# Nanobody designs against a Propionibacteriales NUDIX hydrolase

Target NUDIX hydrolase: MVTWDMFGGGESVGVLALTPERRVVCVRQFRPGPDRVVLNIPGGFVEPGETPEQAGVRELTEETGYVSDDLTHVATAMSASSTSRRHVVIARDAQPLGSQRLDEYEDCEPVVLDVAEVRAELRAGRMTGNELVYLALDHAHLL

Starting nanobody, numbered sequentially along the chain: QVQLQESGGGLVQAGGSLRLSCAASGNISKGLAIGWYRQAPGKEREFVAAIITLKLTVYADSVKGRFTISRDNAKNTVYLQMNSLKPEDTAVYYCASLALKYWGQGTQVTVSS

Backbone model:
């Protein structure tokens, strides 16, 4: 008998944020140990009452200090072993909020990469969230 | 495809209060973060306050403690409550999306001494 558990059916979002120059805004996290770097696209849980796009811009801004006025929910990935829904949002024309002198976001340290660099990081296994990133790149016609 | 409409400006004496409204319409509500900007005569436009999410707000130093930005999702409207107004707050106030793609037409706030 196979059942998938609807009990944990939370929602999350990952954001492929593209600058006007078509570069990708990524987040870096430092893991324990020397020189450990893990890249991902911005993302997190969808809060009650948010759409995926609303959660996407919130997570993008909180994690990177970038904003976008052009967000589109393009896909939802699901796991066979859970009812979790992982939404994929493309944010276009993403720009740093710090250019508007918003000092509380000056501690964000995003990594802005060319698409080719993102694809290289994915192939090298140095980027997490790869399913969502590949889906987003496909929908943005960047593969 | 997004339209922003300000209202609530006017003439007020120093120490007084006003509440500005920014009604958003069009194909919106998809996570659009909203800010208030102002431009006094002969000066560059400057940032005033922003609401990225219901609980994530940012203020310019010059207005902290006096201005409060809030959002009413049911009305798709962002508010700027301006208290303890000073003559230097006199400006045209604009609401705009934070990536500056969408702008309102502006509302005049005049604070007399």
């Amino acid at each position: 008998m196979v059942t998938w558990d609807m009990f944990g059916g939370g929602e999350s979002v990952g954001v492929l944020a593209l600058t006007p120059e078509r570069r990708v805004v990524c987040v870096r996290q430092f893991r324990p140990g020397p020189d450990r770097v893990v890249l991902n696209i911005p993302g997190g849980f969808v809060e009650p009452g948010e759409t995926p796009e609303q959660a996407g811009v919130r997570e993008l801004t909180e994690e990177t200090g970038y904003v976008s006025d052009d967000l589109t929910h393009v896909a939802t990935a699901m796991s066979a072993s859970s009812t979790s829904r992982r939404h994929v949002v493309i944010a276009r024309d993403a720009q740093p909020l710090g250019s508007q002198r918003l000092d509380e976001y000056e501690d964000c340290e995003p990594v802005v990469l060319d698409v080719a660099e993102v694809r290289a990081e994915l192939r090298a296994g140095r980027m997490t969230g790869n399913e969502l990133v590949y889906l987003a790149l496909d929908h943005a016609h960047l593969l | 495809q997004v339209q922003l409409q300000e209202s609530g400006g006017g003439l007020v004496q120093a120490g007084g209060s006003l509440r500005l409204s920014c009604a958003a319409s069009g194909n919106i509500s998809k996570g659009l973060a909203i800010g208030w900007y102002r431009q006094a005569p002969g000066k560059e436009r400057e940032f005033v306050a922003a609401i990225i999410t219901l609980k994530l707000t940012v203020y310019a130093d010059s207005v902290k403690g006096r201005f409060t930005i809030s959002r009413d999702n049911a009305k798709n409207t962002v508010y700027l409550q301006m208290n303890s107004l000073k003559p230097e707050d006199t400006a045209v106030y604009y609401c705009a999306s934070l990536a500056l793609k969408y702008w309102g037409q502006g509302t005049q706030v005049t604070v007399s001494s």

All structures and binding effects described here are computed predictions, not measurements.

## A99H

Can histidine replace the binder's A99, a CDR3 residue that rests against target S68 and D69 and hydrogen-bonds to D69 through its backbone?

The design is inferior by the score and is dropped. No reliable pose emerges, perhaps because the ring needs more room than alanine.

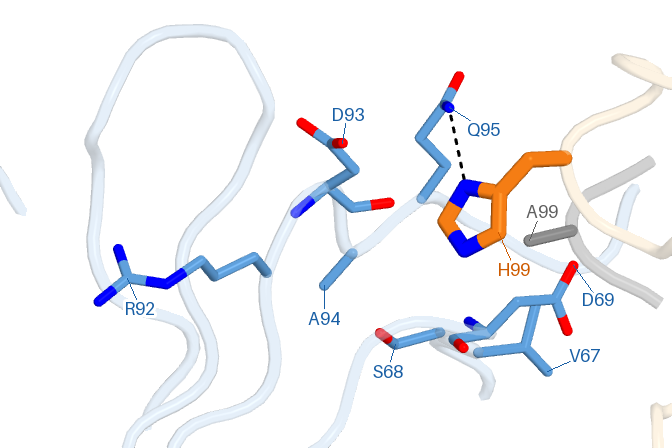
A99H near target V67, S68 and D69, with the old side chain gray, the new one orange and target residues blue. These views use one predicted model apiece and draw its polar contacts as dashes; some don't hold up in repeat predictions, and the text doesn't count them.

## L100R

What does arginine do at CDR3 position 100, where leucine makes only a backbone hydrogen bond to target D69?

It brings a predicted gain and is carried forward. R100 keeps that bond and adds others to target Q95 and the backbone of P96, probably because its long side chain offers donors that leucine lacks.

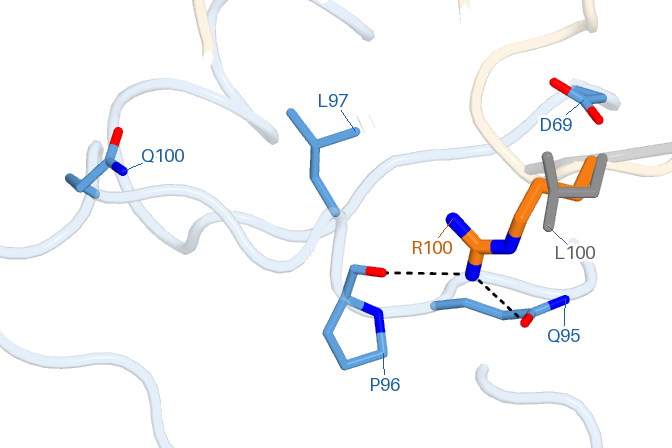
L100R beside target D69, Q95 and P96.

## L56Q/L98H/Y102D

What if three binder positions become more polar? In CDR2, L56 lies against target R58 and E62. In CDR3, L98 contacts target V67 and bonds to D69 through its backbone, while Y102 grazes D69.

The predicted loss is large, the pose is uncertain, and all three are discarded. Lost nonpolar contact or an acid near target D69 could be responsible.

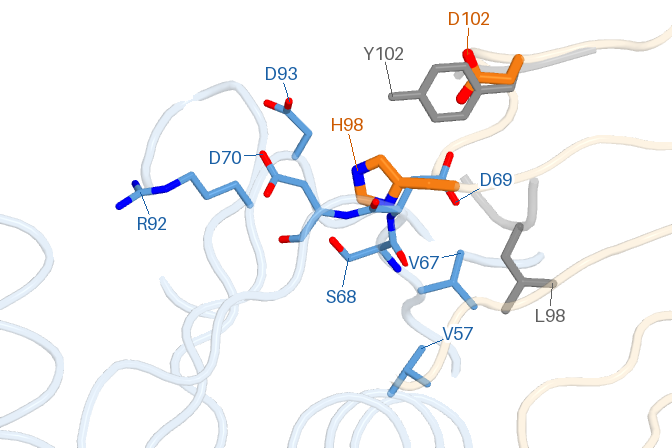
L98H/Y102D near target V67 and D69, with the variant laid onto the earlier pose.

## K101F

How does phenylalanine compare with CDR3's K101, which leans on target D69 and makes a backbone hydrogen bond to it?

It is far inferior by the score, so lysine stays. The binder shifts, and F101 meets target Q95 instead. Lysine's positive charge may help hold the loop beside the acidic D69.

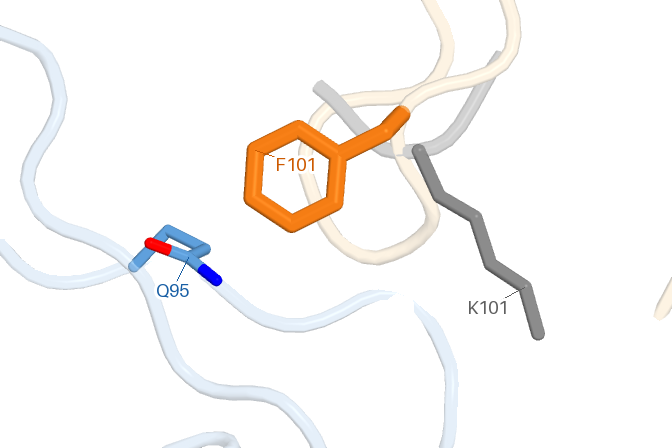
K101F near target Q95, with the old binder laid onto the new pose.

## L56F

And phenylalanine in place of the binder's L56, against target R58 and E62?

This design is superior by the score and becomes the best design so far. F56 retains both contacts and reaches target T61 and L102. The broader ring seems to cover more of the helix, although binder K30 loses contacts with target T51 and Q54.

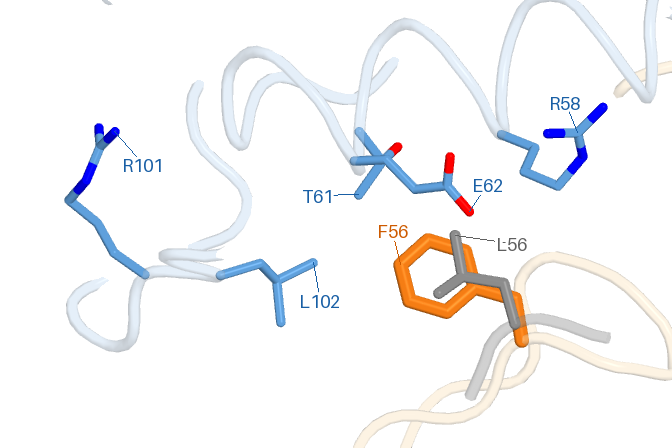
L56F among target R58, T61, E62 and L102.

## R100E

What follows from reversing the charge of binder R100, now hydrogen-bonded to target D69 and the backbone of P96 and L97?

A predicted loss follows, and arginine remains. E100 keeps the D69 bond and forms a salt bridge with target R101, but the bonds to P96 and L97 disappear. Glutamate cannot donate to backbone carbonyls, which may explain the result.

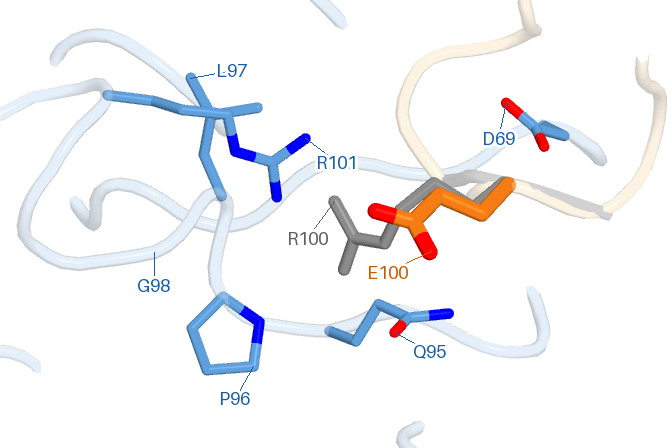
R100E with target D69, P96, L97 and R101.

## L54R/V58L

How do two CDR2 changes fare when L54 has no lasting target contact and V58 touches target L102?

Together they give a predicted gain, and both are kept. R54 also makes no lasting contact, L58 brushes target T61 and L97, and binder T53 picks up target E50. These contacts do not clearly explain the gain or credit either change.

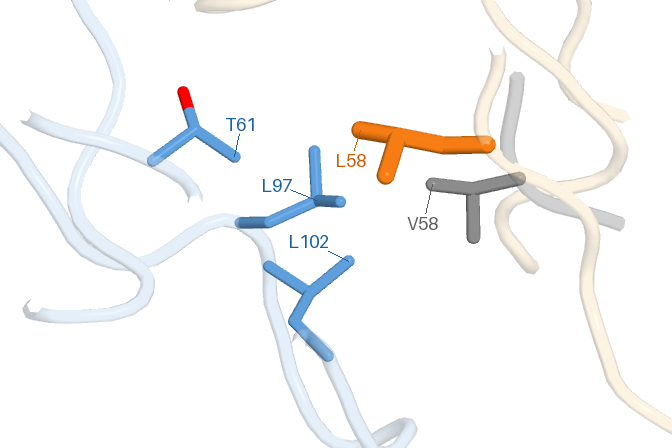
V58L near target T61, L97 and L102.

## S97R

Does arginine suit CDR3 position 97, where serine hydrogen-bonds to target D69?

The score ranks it far inferior, and serine stays. R97 forms a salt bridge with D69, but the pose moves and binder K30, L32 and I52 lose contacts with target E53, D69 and R58, respectively. Arginine is probably too long for the original arrangement.

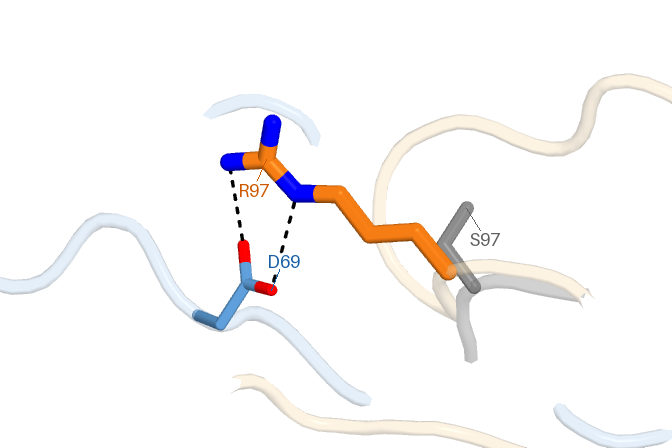
S97R at target D69, with the old binder laid onto the new pose.

## I52F/L98I

What happens on changing both CDR2's I52, which contacts target R58 and T61, and CDR3's L98, which contacts target V67 and bonds to D69?

The score is essentially unchanged, and the pair is not adopted. F52 lies on target V57, T61 and V67, while I98 adds target L97 to leucine's contacts. The new packing may merely offset the lost contact with R58.

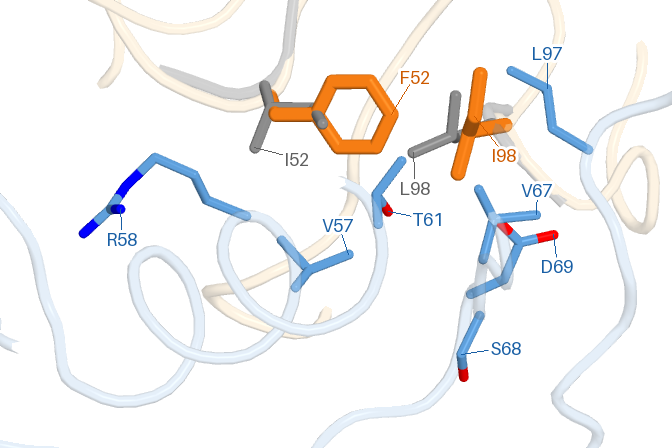
I52F/L98I among target V57, T61, V67 and L97.

## I52F

What about changing only the binder's I52, against target R58 and T61?

Alone, it is a predicted loss and is set aside. F52 keeps both contacts and adds target V57, so contacts do not explain the drop. Comparison with the previous design suggests that L98I compensates for it.

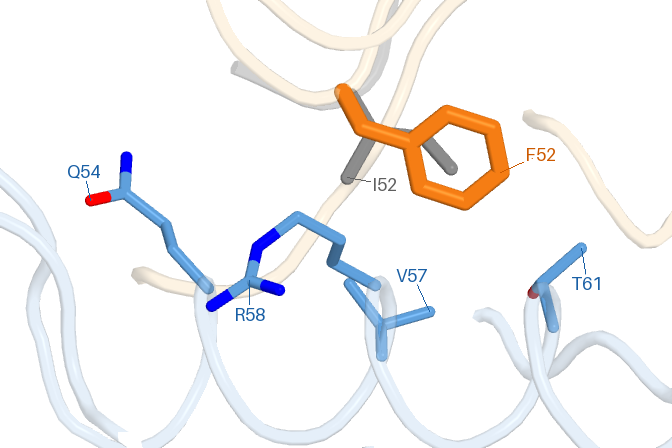
I52F beside target V57, R58 and T61.

## S29E/S97R

What if glutamate replaces CDR1's S29, which skims target D69, while arginine replaces binder S97, hydrogen-bonded to the same aspartate?

The result is a large predicted loss, and neither is kept. E29 finds no stable partner, and R97 again forms its salt bridge in a displaced pose. The resemblance to S97R alone points to arginine as the likely cause.

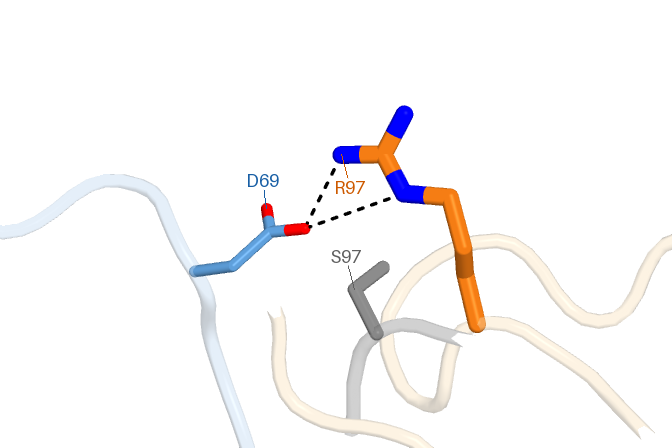
S97R beside target D69.

## A33V

How does valine do at CDR1 position 33, where alanine hardly reaches target D69?

The score stays about level, so alanine remains. V33 meets target V57, but binder D61 comes near target D103, and repulsion between these acids might cancel the benefit.

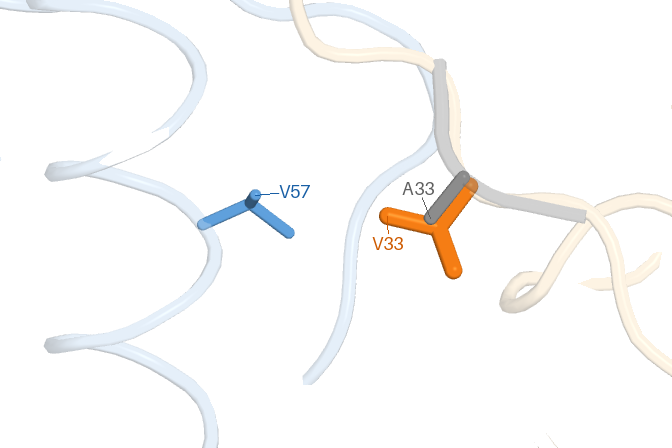
A33V next to target V57.

## G31R/T53S/K101W

What comes of changing all three binder loops? G31 lightly touches target E53, Q54, V57 and L71, T53 rests on target E50 and Q54, and K101 contacts and bonds to target D69.

The design is far inferior by the score and is abandoned. In a shifted pose, R31 and S53 have no steady contacts, and W101 packs against and hydrogen-bonds to target Q95. This echoes K101F, though any of the three changes could contribute.

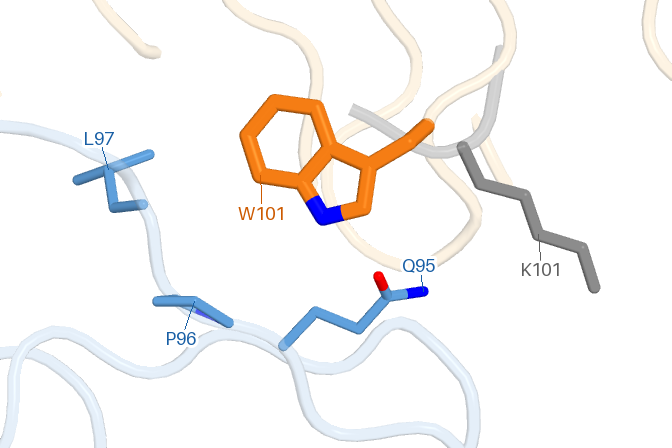
K101W near target Q95, P96 and L97, with the old binder laid onto the new pose.

## S97A

What is the effect of removing the hydroxyl from binder S97, the hydrogen-bond partner of target D69?

It causes a large predicted loss, so serine is retained. A97 only grazes D69, and binder R100 loses its bond to target L97. Taken with S97R, this suggests the site needs a side chain that is both small and able to hydrogen-bond.

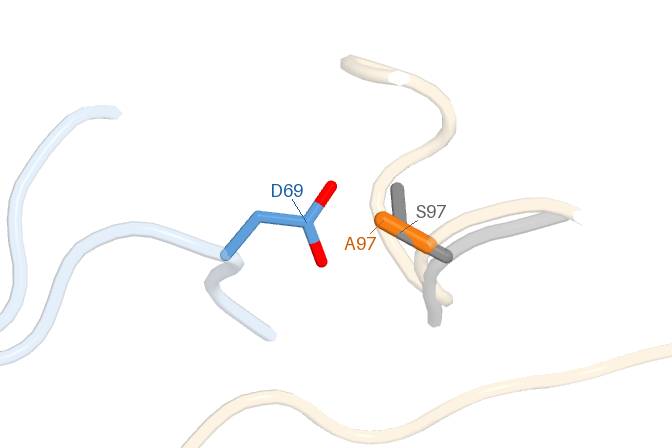
S97A facing target D69.

## A33V/I52F/L98I

How do these three binder changes behave together? A33 skims target D69, I52 contacts target R58 and T61, and L98 contacts target V67 and bonds to D69.

The combination is superior by the score, and all three are carried forward. V33 and F52 share target V57, F52 keeps R58 and T61, and I98 holds its earlier contacts while adding target L97. Since neither A33V nor I52F/L98I gains separately, they probably fit as one hydrophobic cluster.

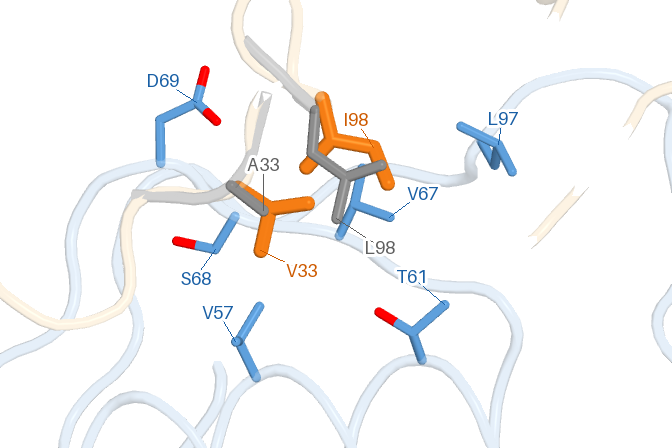
A33V and L98I near target V57, V67 and L97.

## A99Y/Y102H

Can CDR3 take tyrosine at 99 and histidine at 102? A99 nestles against target V67, S68, D69 and Q95, with backbone bonds to the last two, while Y102 has no persistent contact.

The predicted loss is large, no dependable pose is found, and both are dropped. As with A99H, crowding at 99 is plausible, though Y102H is not tested alone.

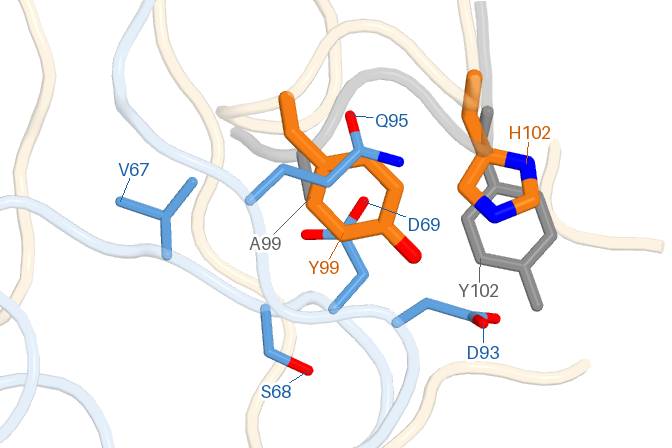
A99Y/Y102H near target V67, S68, D69 and Q95.

## Y59R

Does it matter if arginine replaces CDR2's Y59, which makes no lasting target contact?

By the score it makes little difference, and tyrosine stays. R59 also has no steady partner, which likely explains the tie.

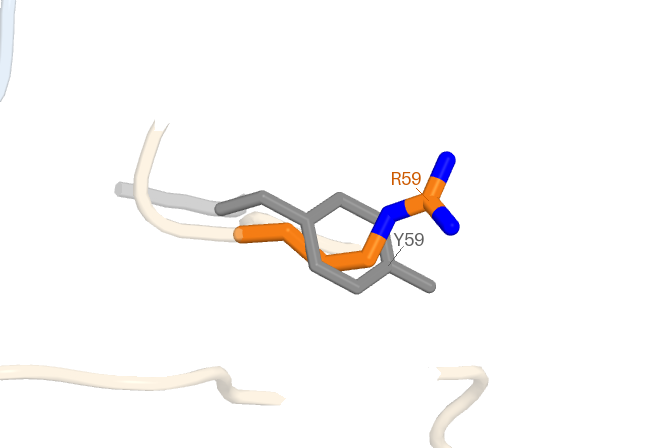
Y59R, with no target residue close enough to draw.

## The overall best design

The best design carries A33V/I52F/L54R/L56F/V58L/L98I/L100R. It is far superior to the start by the score, with a confidently predicted interface.

Its sequence: QVQLQESGGGLVQAGGSLRLSCAASGNISKGLVIGWYRQAPGKEREFVAAIFTRKFTLYADSVKGRFTISRDNAKNTVYLQMNSLKPEDTAVYYCASIARKYWGQGTQVTVSS

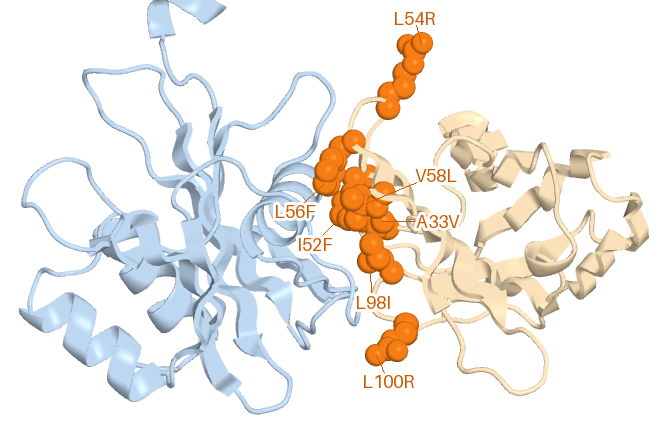
The final complex, with the target pale blue, the binder pale orange and the changed side chains as orange spheres.

## What this target wants

The predictions favor a CDR3 anchored on target D69 by the binder's S97 hydroxyl and the backbone of residues 98 to 101. They prefer a small alanine at 99, arginine at 100 to donate hydrogen bonds around target Q95, and lysine at 101.

Beside that anchor, they favor nonpolar packing. Binder V33, F52 and I98, introduced together, cover target V57, R58, T61, V67 and L97. Binder F56 lies on target R58 and E62, and binder L58 reaches target L102.

The predictions argue against rings at binder positions 99 and 101, an acid at 100, and either lengthening S97 to arginine or removing its hydroxyl. A new salt bridge does not appear to repay a displaced pose or lost hydrogen bonds.